The binder, an antibody Fv, covered the surface of Maribacter thioredoxin that runs from the active-site motif along the adjoining helix and across to a neighbouring loop. This surface had a largely hydrophobic centre and a polar, charged rim.

Target sequence: MKKSFKKNIGSDIPSLVHFYANWCTPCKLMTPILEQIEEEMGESLNVVEIDVEAKKKLARRYKIKSLPTLLIFKNGEPLWRQSGMIQKDDIKKAIIEFT

Starting design: VH: QVQLQESGPGLVKPSETLSLTCTVSGGSFSSSNDLYGWIRQPPGKGLEWIGSIFVSGGSLYNPSLKSRVTISVDTSKNQFSLKMNSMTAADTAVYYCARLVLVEDSPGSSKETLAIEYWGQGTLVTVSS VL: QSALTQPPSVSGAPGQRVAISCTGSSANTGGINGVHWYQQLPRTAPKLLIYGNSKRPSGVPDRFSGSQSGTSASLVITGLQPEDEADYFCQSLDSDGVNLVFGTGTKVTVL

Residues are numbered sequentially along each chain, not by an antibody scheme. All structures and binding effects were computed rather than measured.

At the start, heavy-chain Phe54 lay against target Pro26, Leu29 and Met85, and heavy-chain Leu102 against target Thr25 and Leu29. At the rim, heavy-chain Glu112 and Lys66 formed salt bridges with target Lys28 and Asp90, respectively. This design was the first running best.

## Mutant 1

Replacing heavy-chain Gly58 with Glu and Leu102 with Asn made the binder's predicted binding worse. Gly58, in CDR-H2, had only grazed target Met85, while Leu102, in CDR-H3, had covered target Thr25 and Leu29. The mutant could not be placed reliably. A polar Asn may have suited that patch poorly, but either replacement could have been responsible.

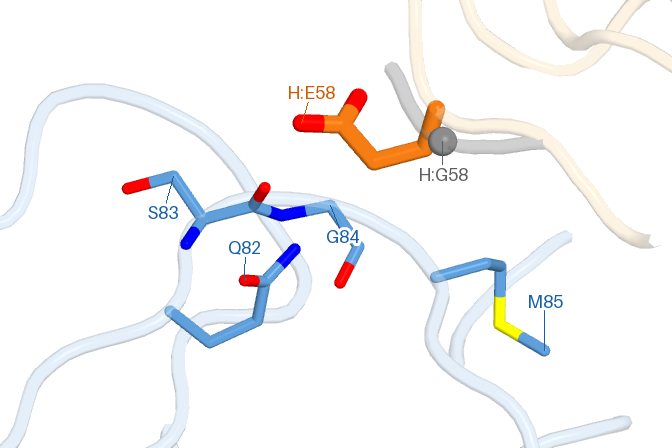
Heavy-chain Gly58 to Glu, overlaid on the earlier pose near target Gly84 and Met85, with the old residue gray, the new orange and the target blue. These views use one predicted model apiece and draw its polar contacts as dashes; the description keeps to bonds found in a majority of the models.

## Mutant 2

The variant with heavy-chain Leu102 to Arg and light-chain Ser95 to Thr was predicted to bind less strongly. No dependable pose emerged. Ser95, in CDR-L3, had bonded to target Gln36 through its backbone, which Thr could also offer, so the likelier cost was putting a charge where Leu102 had met target Leu29.

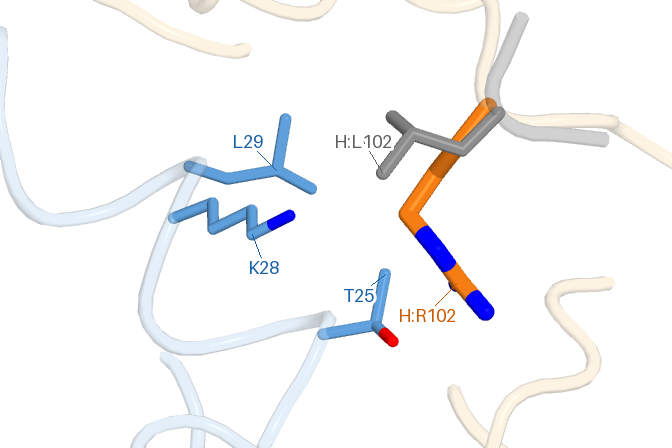
Heavy-chain Leu102 to Arg, with target Thr25, Lys28 and Leu29.

## Mutant 3

In a word, the prediction for heavy-chain Ser56 to Ile with Gly58 to Asp was worse. Neither original residue had much contact to lose, and the new pose was uncertain. Both mutants with an acid at position 58 fared poorly, perhaps because the loop needed glycine's flexibility, though neither isolated that replacement.

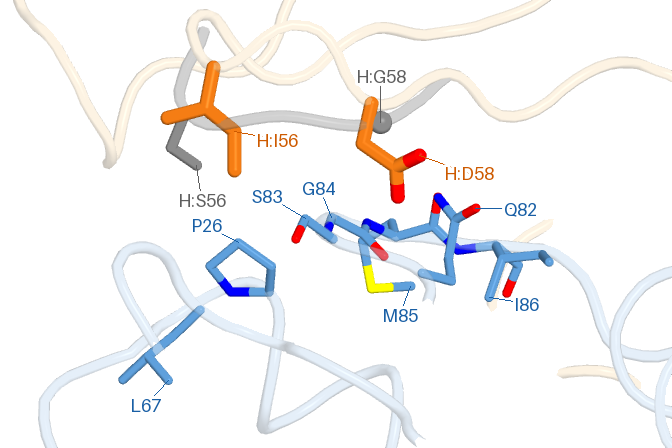
Heavy-chain Ser56 to Ile and Gly58 to Asp, overlaid on the earlier pose near target Pro26, Leu67 and Met85.

## Mutant 4

For modelled binding, heavy-chain Tyr61 to Leu with light-chain Ser95 to Asp was neither a gain nor a loss. The positions kept their hydrogen bonds to target Gln87 and Gln36, respectively. Both bonds used the binder's backbone, which probably explains why such different side chains were tolerated. Contacts gained elsewhere brought no clear benefit, and the running best stayed.

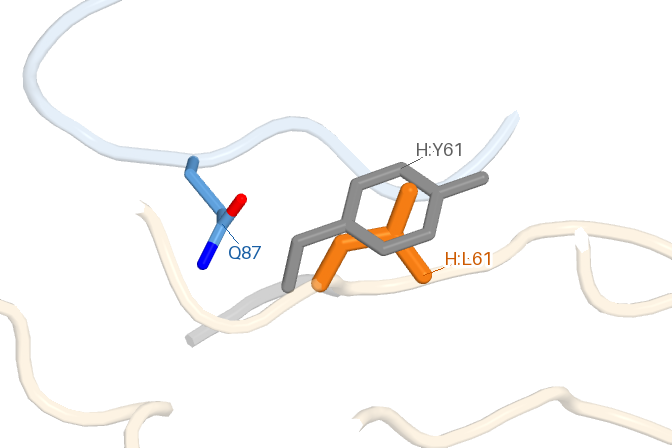
Heavy-chain Tyr61 to Leu, with target Gln87.

## Mutant 5

Changing heavy-chain Asn33 to Ile and Phe54 to Arg weakened predicted binding. Asn33, in CDR-H1, had rested on target Thr25, and Phe54 on the hydrophobic centre. The mutant had no trustworthy pose, but exchanging an aromatic ring for a charge that is costly to bury may have contributed.

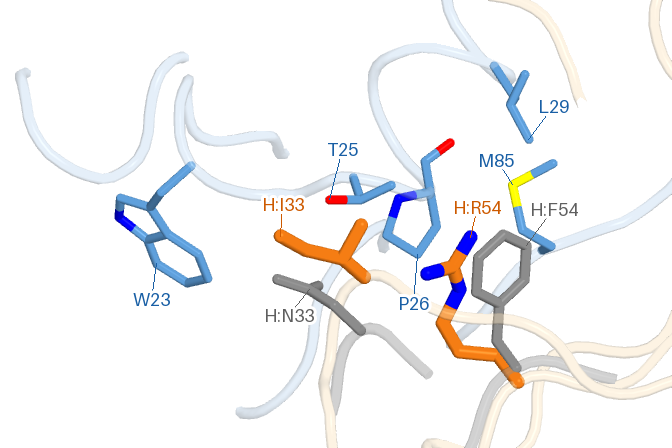
Heavy-chain Asn33 to Ile and Phe54 to Arg, overlaid on the earlier pose near target Thr25, Pro26, Leu29 and Met85.

## Mutant 6

The variant with heavy-chain Leu35 to Phe and light-chain Ser95 to Leu was predicted to bind more strongly. Leu35 had made no lasting contact, whereas the larger Phe reached target Pro26, Leu29 and Met85. Light-chain Leu95 kept the backbone bond to target Gln36, and heavy-chain Leu60 gained contact with target Ile86. Fuller coverage of the hydrophobic centre was a plausible cause, although the replacements were not separated. Both entered the running best.

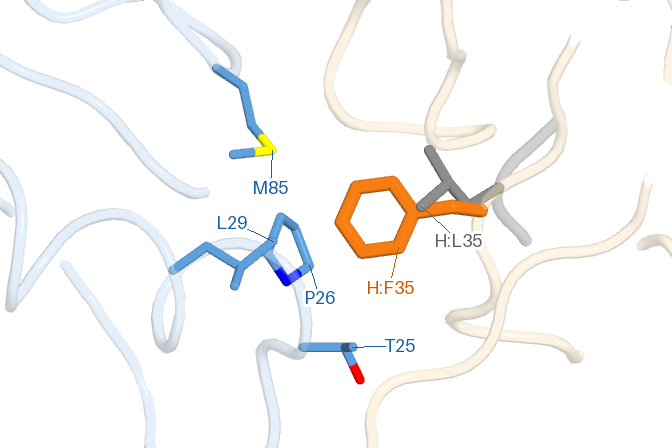
Heavy-chain Leu35 to Phe, with target Pro26, Leu29 and Met85.

## Mutant 7

Put briefly, the computed verdict on heavy-chain Gly57 to Ala was far worse. Gly57 had no stable target contact in the running best, and the mutant could not be positioned with confidence. The contacts did not explain so large a loss from one added methyl group.

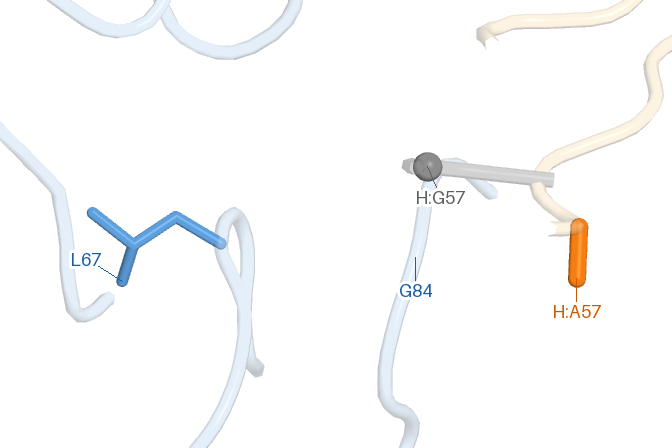
Heavy-chain Gly57 to Ala, overlaid on the earlier pose near target Leu67 and Gly84.

## Mutant 8

In predicted binding, heavy-chain Asn33 to Arg with Leu114 to Val was level with the running best. Asn33 had touched target Thr25 and bonded to the backbone of target Trp23; Arg merely brushed Thr25. Val114 preserved Leu114's contact with target Leu29. Heavy-chain Phe35 and Leu60 also lost some packing, so the contacts suggested a penalty that did not appear. Neither replacement was kept.

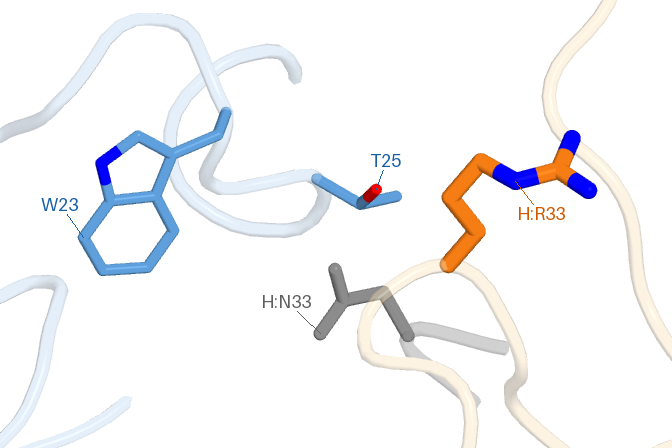
Heavy-chain Asn33 to Arg, with target Trp23 and Thr25.

## Mutant 9

Replacing heavy-chain Phe35 with Tyr and Phe54 with His made modelled binding far worse. Both rings had met target Pro26, with Phe35 also covering target Leu29 and Met85. No reliable pose remained. Making both rings more polar probably suited this water-avoiding patch badly, though their separate effects were unknown.

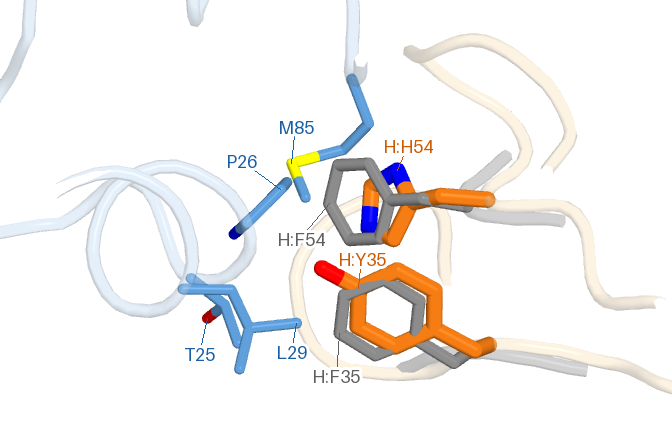
Heavy-chain Phe35 to Tyr and Phe54 to His, with target Pro26, Leu29 and Met85.

## Mutant 10

The heavy-chain Leu60 to Ser variant was expected to bind less strongly. Leu60, in CDR-H2, had stretched across target Met85, Ile86 and Gln87. The new pose was unresolved, but this lone replacement suggested that a small polar side chain could not supply the packing that leucine had.

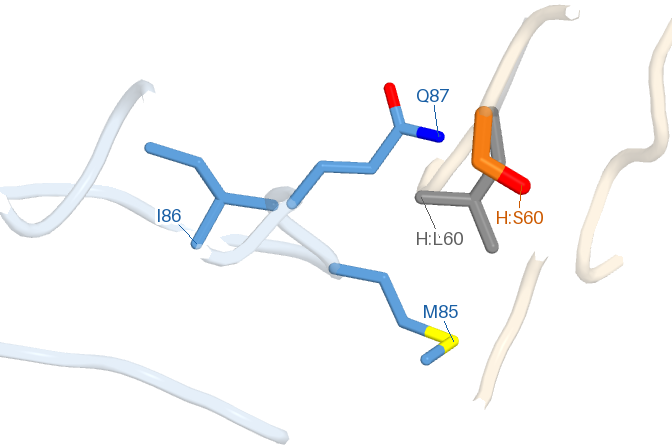
Heavy-chain Leu60 to Ser, overlaid on the earlier pose near target Met85, Ile86 and Gln87.

## Mutant 11

One word summed up the prediction for heavy-chain Glu112 to Asp with light-chain Gly97 to Arg: neutral. The shorter Asp lost the salt bridge to target Lys28. Where Gly97 had made no steady contact, Arg formed a salt bridge with target Asp89 and a backbone hydrogen bond to target Gln87. Gain and loss may have cancelled, or both may have mattered little. Neither replacement was carried forward.

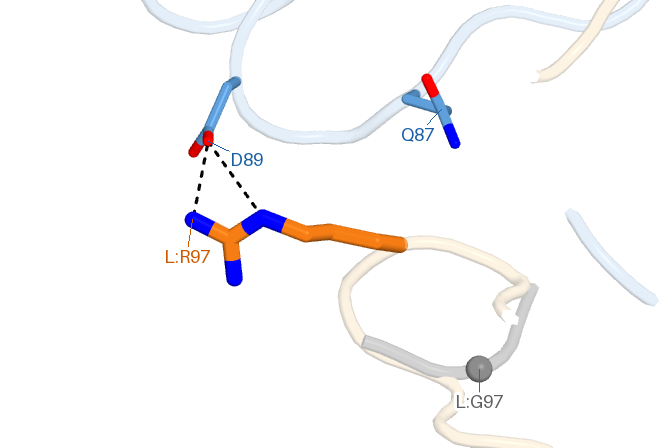
Light-chain Gly97 to Arg near target Gln87 and Asp89, with the old binder overlaid on the new pose.

## Mutant 12

For computed binding, heavy-chain Ser56 to Gly with Tyr61 to Phe was neither an advance nor a setback. Position 56 still had no regular target contact, and Phe61 retained the backbone bond to target Gln87, again suggesting that the Tyr hydroxyl was dispensable. Heavy-chain Asn33 lost its packing against target Thr25. The running best was unchanged.

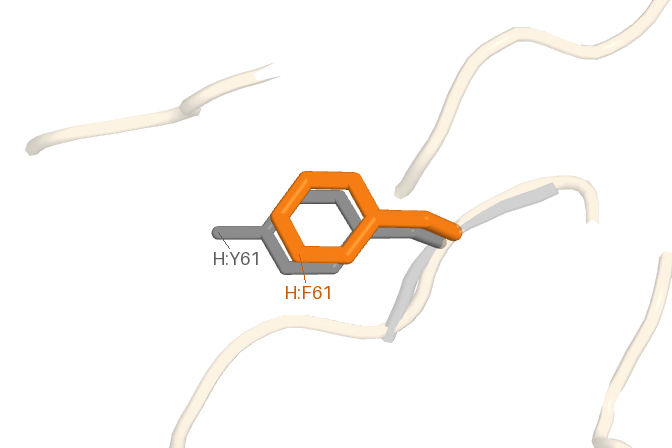
Heavy-chain Tyr61 to Phe, with no target residue near enough to be drawn.

## Mutant 13

Changing heavy-chain Phe54 to Tyr left predicted binding about the same. Either ring lay against target Pro26, so the added hydroxyl seemed to be accommodated in this setting without contributing anything. Phe54 was retained.

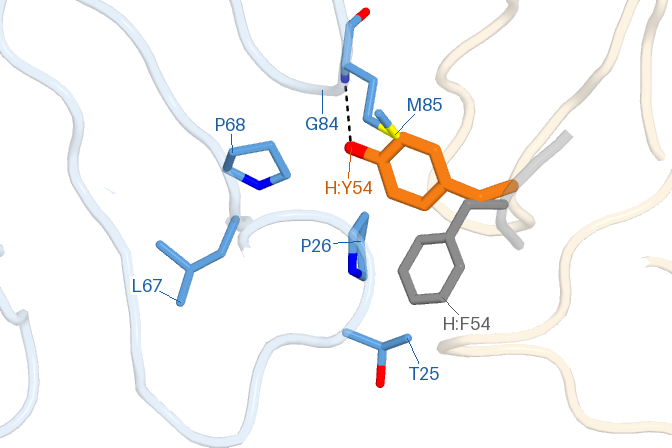
Heavy-chain Phe54 to Tyr, with target Thr25, Pro26 and Met85.

## Mutant 14

The variant with heavy-chain Ser110 to Arg and Glu112 to Val was predicted to bind more strongly. Ser110 had lacked a steady partner, but the long Arg reached target Glu35, packing against it and forming a salt bridge. Val112 gave up the bridge to target Lys28 and settled against target Leu29, while heavy-chain Glu104 paired with Lys28 instead. Light-chain Leu95 also gained contact with target Pro32.

CDR-H3 thus appeared to add a charge pair and hydrophobic packing without leaving target Lys28 unpartnered. Both replacements joined the running best, and neither could be credited alone.

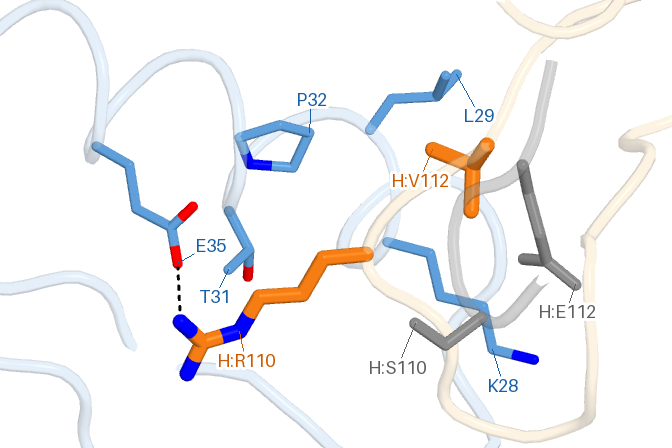
Heavy-chain Ser110 to Arg and Glu112 to Val, with target Lys28, Leu29 and Glu35.

## Mutant 15

In a word, the prediction for heavy-chain Gly57 to Ala on this running best was better. Gly57 had only skimmed target Gly84 and Met85. Ala nestled against target Pro26 and made a backbone-to-backbone hydrogen bond with Met85, and it was carried forward.

The same replacement had fared far worse in mutant 7, before heavy-chain Arg110 and Val112 were present. Those may have shifted how the binder sat, giving the methyl group a place to fit.

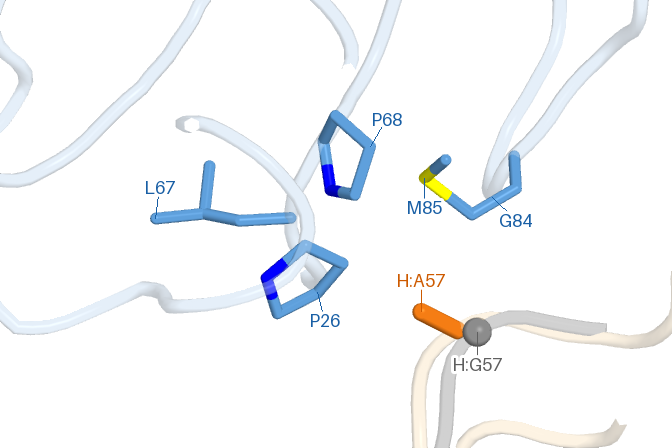
Heavy-chain Gly57 to Ala, with target Pro26, Gly84 and Met85.

## Mutant 16

In terms of predicted binding, repeating heavy-chain Phe54 to Tyr was a step backward from the running best. Phe54 had by now only lightly touched target Pro26, whereas Tyr pressed against target Thr25 and Pro26. Elsewhere, light-chain Leu95 lost its packing with target Pro32, and light-chain Asp96 and Gly97 lost backbone bonds to target Lys88 and Gln87, although light-chain contacts appeared at target Ile33 and Gln36. The previously tolerated hydroxyl may have tilted this version of the binder at the expense of CDR-L3. It was not kept.

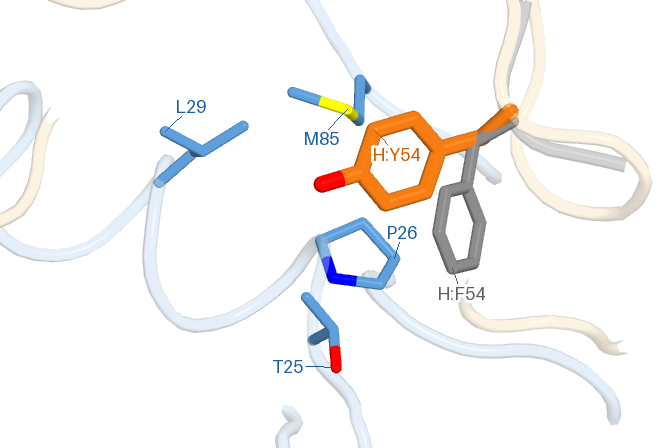
Heavy-chain Phe54 to Tyr, with target Thr25, Pro26, Leu29 and Met85.

## The overall best and its lessons

Mutant 15 was the overall best, with a confidently modelled interface and predicted binding far better than the starting design's. It carried heavy-chain Leu35 to Phe, Gly57 to Ala, Ser110 to Arg and Glu112 to Val, plus light-chain Ser95 to Leu.

Final design: VH: QVQLQESGPGLVKPSETLSLTCTVSGGSFSSSNDFYGWIRQPPGKGLEWIGSIFVSAGSLYNPSLKSRVTISVDTSKNQFSLKMNSMTAADTAVYYCARLVLVEDSPGSRKVTLAIEYWGQGTLVTVSS VL: QSALTQPPSVSGAPGQRVAISCTGSSANTGGINGVHWYQQLPRTAPKLLIYGNSKRPSGVPDRFSGSQSGTSASLVITGLQPEDEADYFCQSLDLDGVNLVFGTGTKVTVL

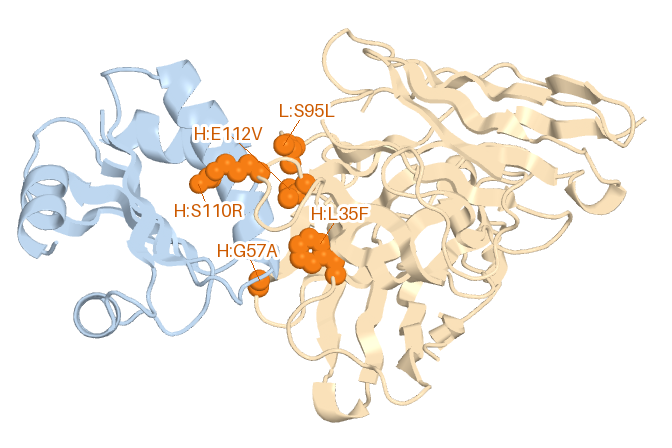
The whole final complex, with the target pale blue, the binder pale orange and side chains that differ from the start as orange spheres.

The predictions favored nonpolar coverage of target Pro26, Leu29 and Met85. On the heavy chain, that meant Phe at 35, Leu at 60 and 102, and aliphatic side chains at 112 and 114, with Ala at 57 helping only once Arg110 and Val112 were present. Light-chain Leu95 extended the coverage to target Pro32.

Around the rim, they favored complementary charges: heavy-chain Glu104, Arg110 and Lys66 opposite target Lys28, Glu35 and Asp90, and light-chain Asp96 opposite target Lys88. Heavy-chain 61 and light-chain 97 held target Gln87 through their backbones and appeared less particular about side chains.

The predictions disfavored Ser at heavy-chain 60. They also went against paired replacements that put an acid at heavy-chain 58, a polar or charged residue at 102, Arg at 54, or more polar rings at both 35 and 54. Even Tyr at heavy-chain 54 was at best neutral, so the favored binder kept its centre nonpolar and its charges at the rim.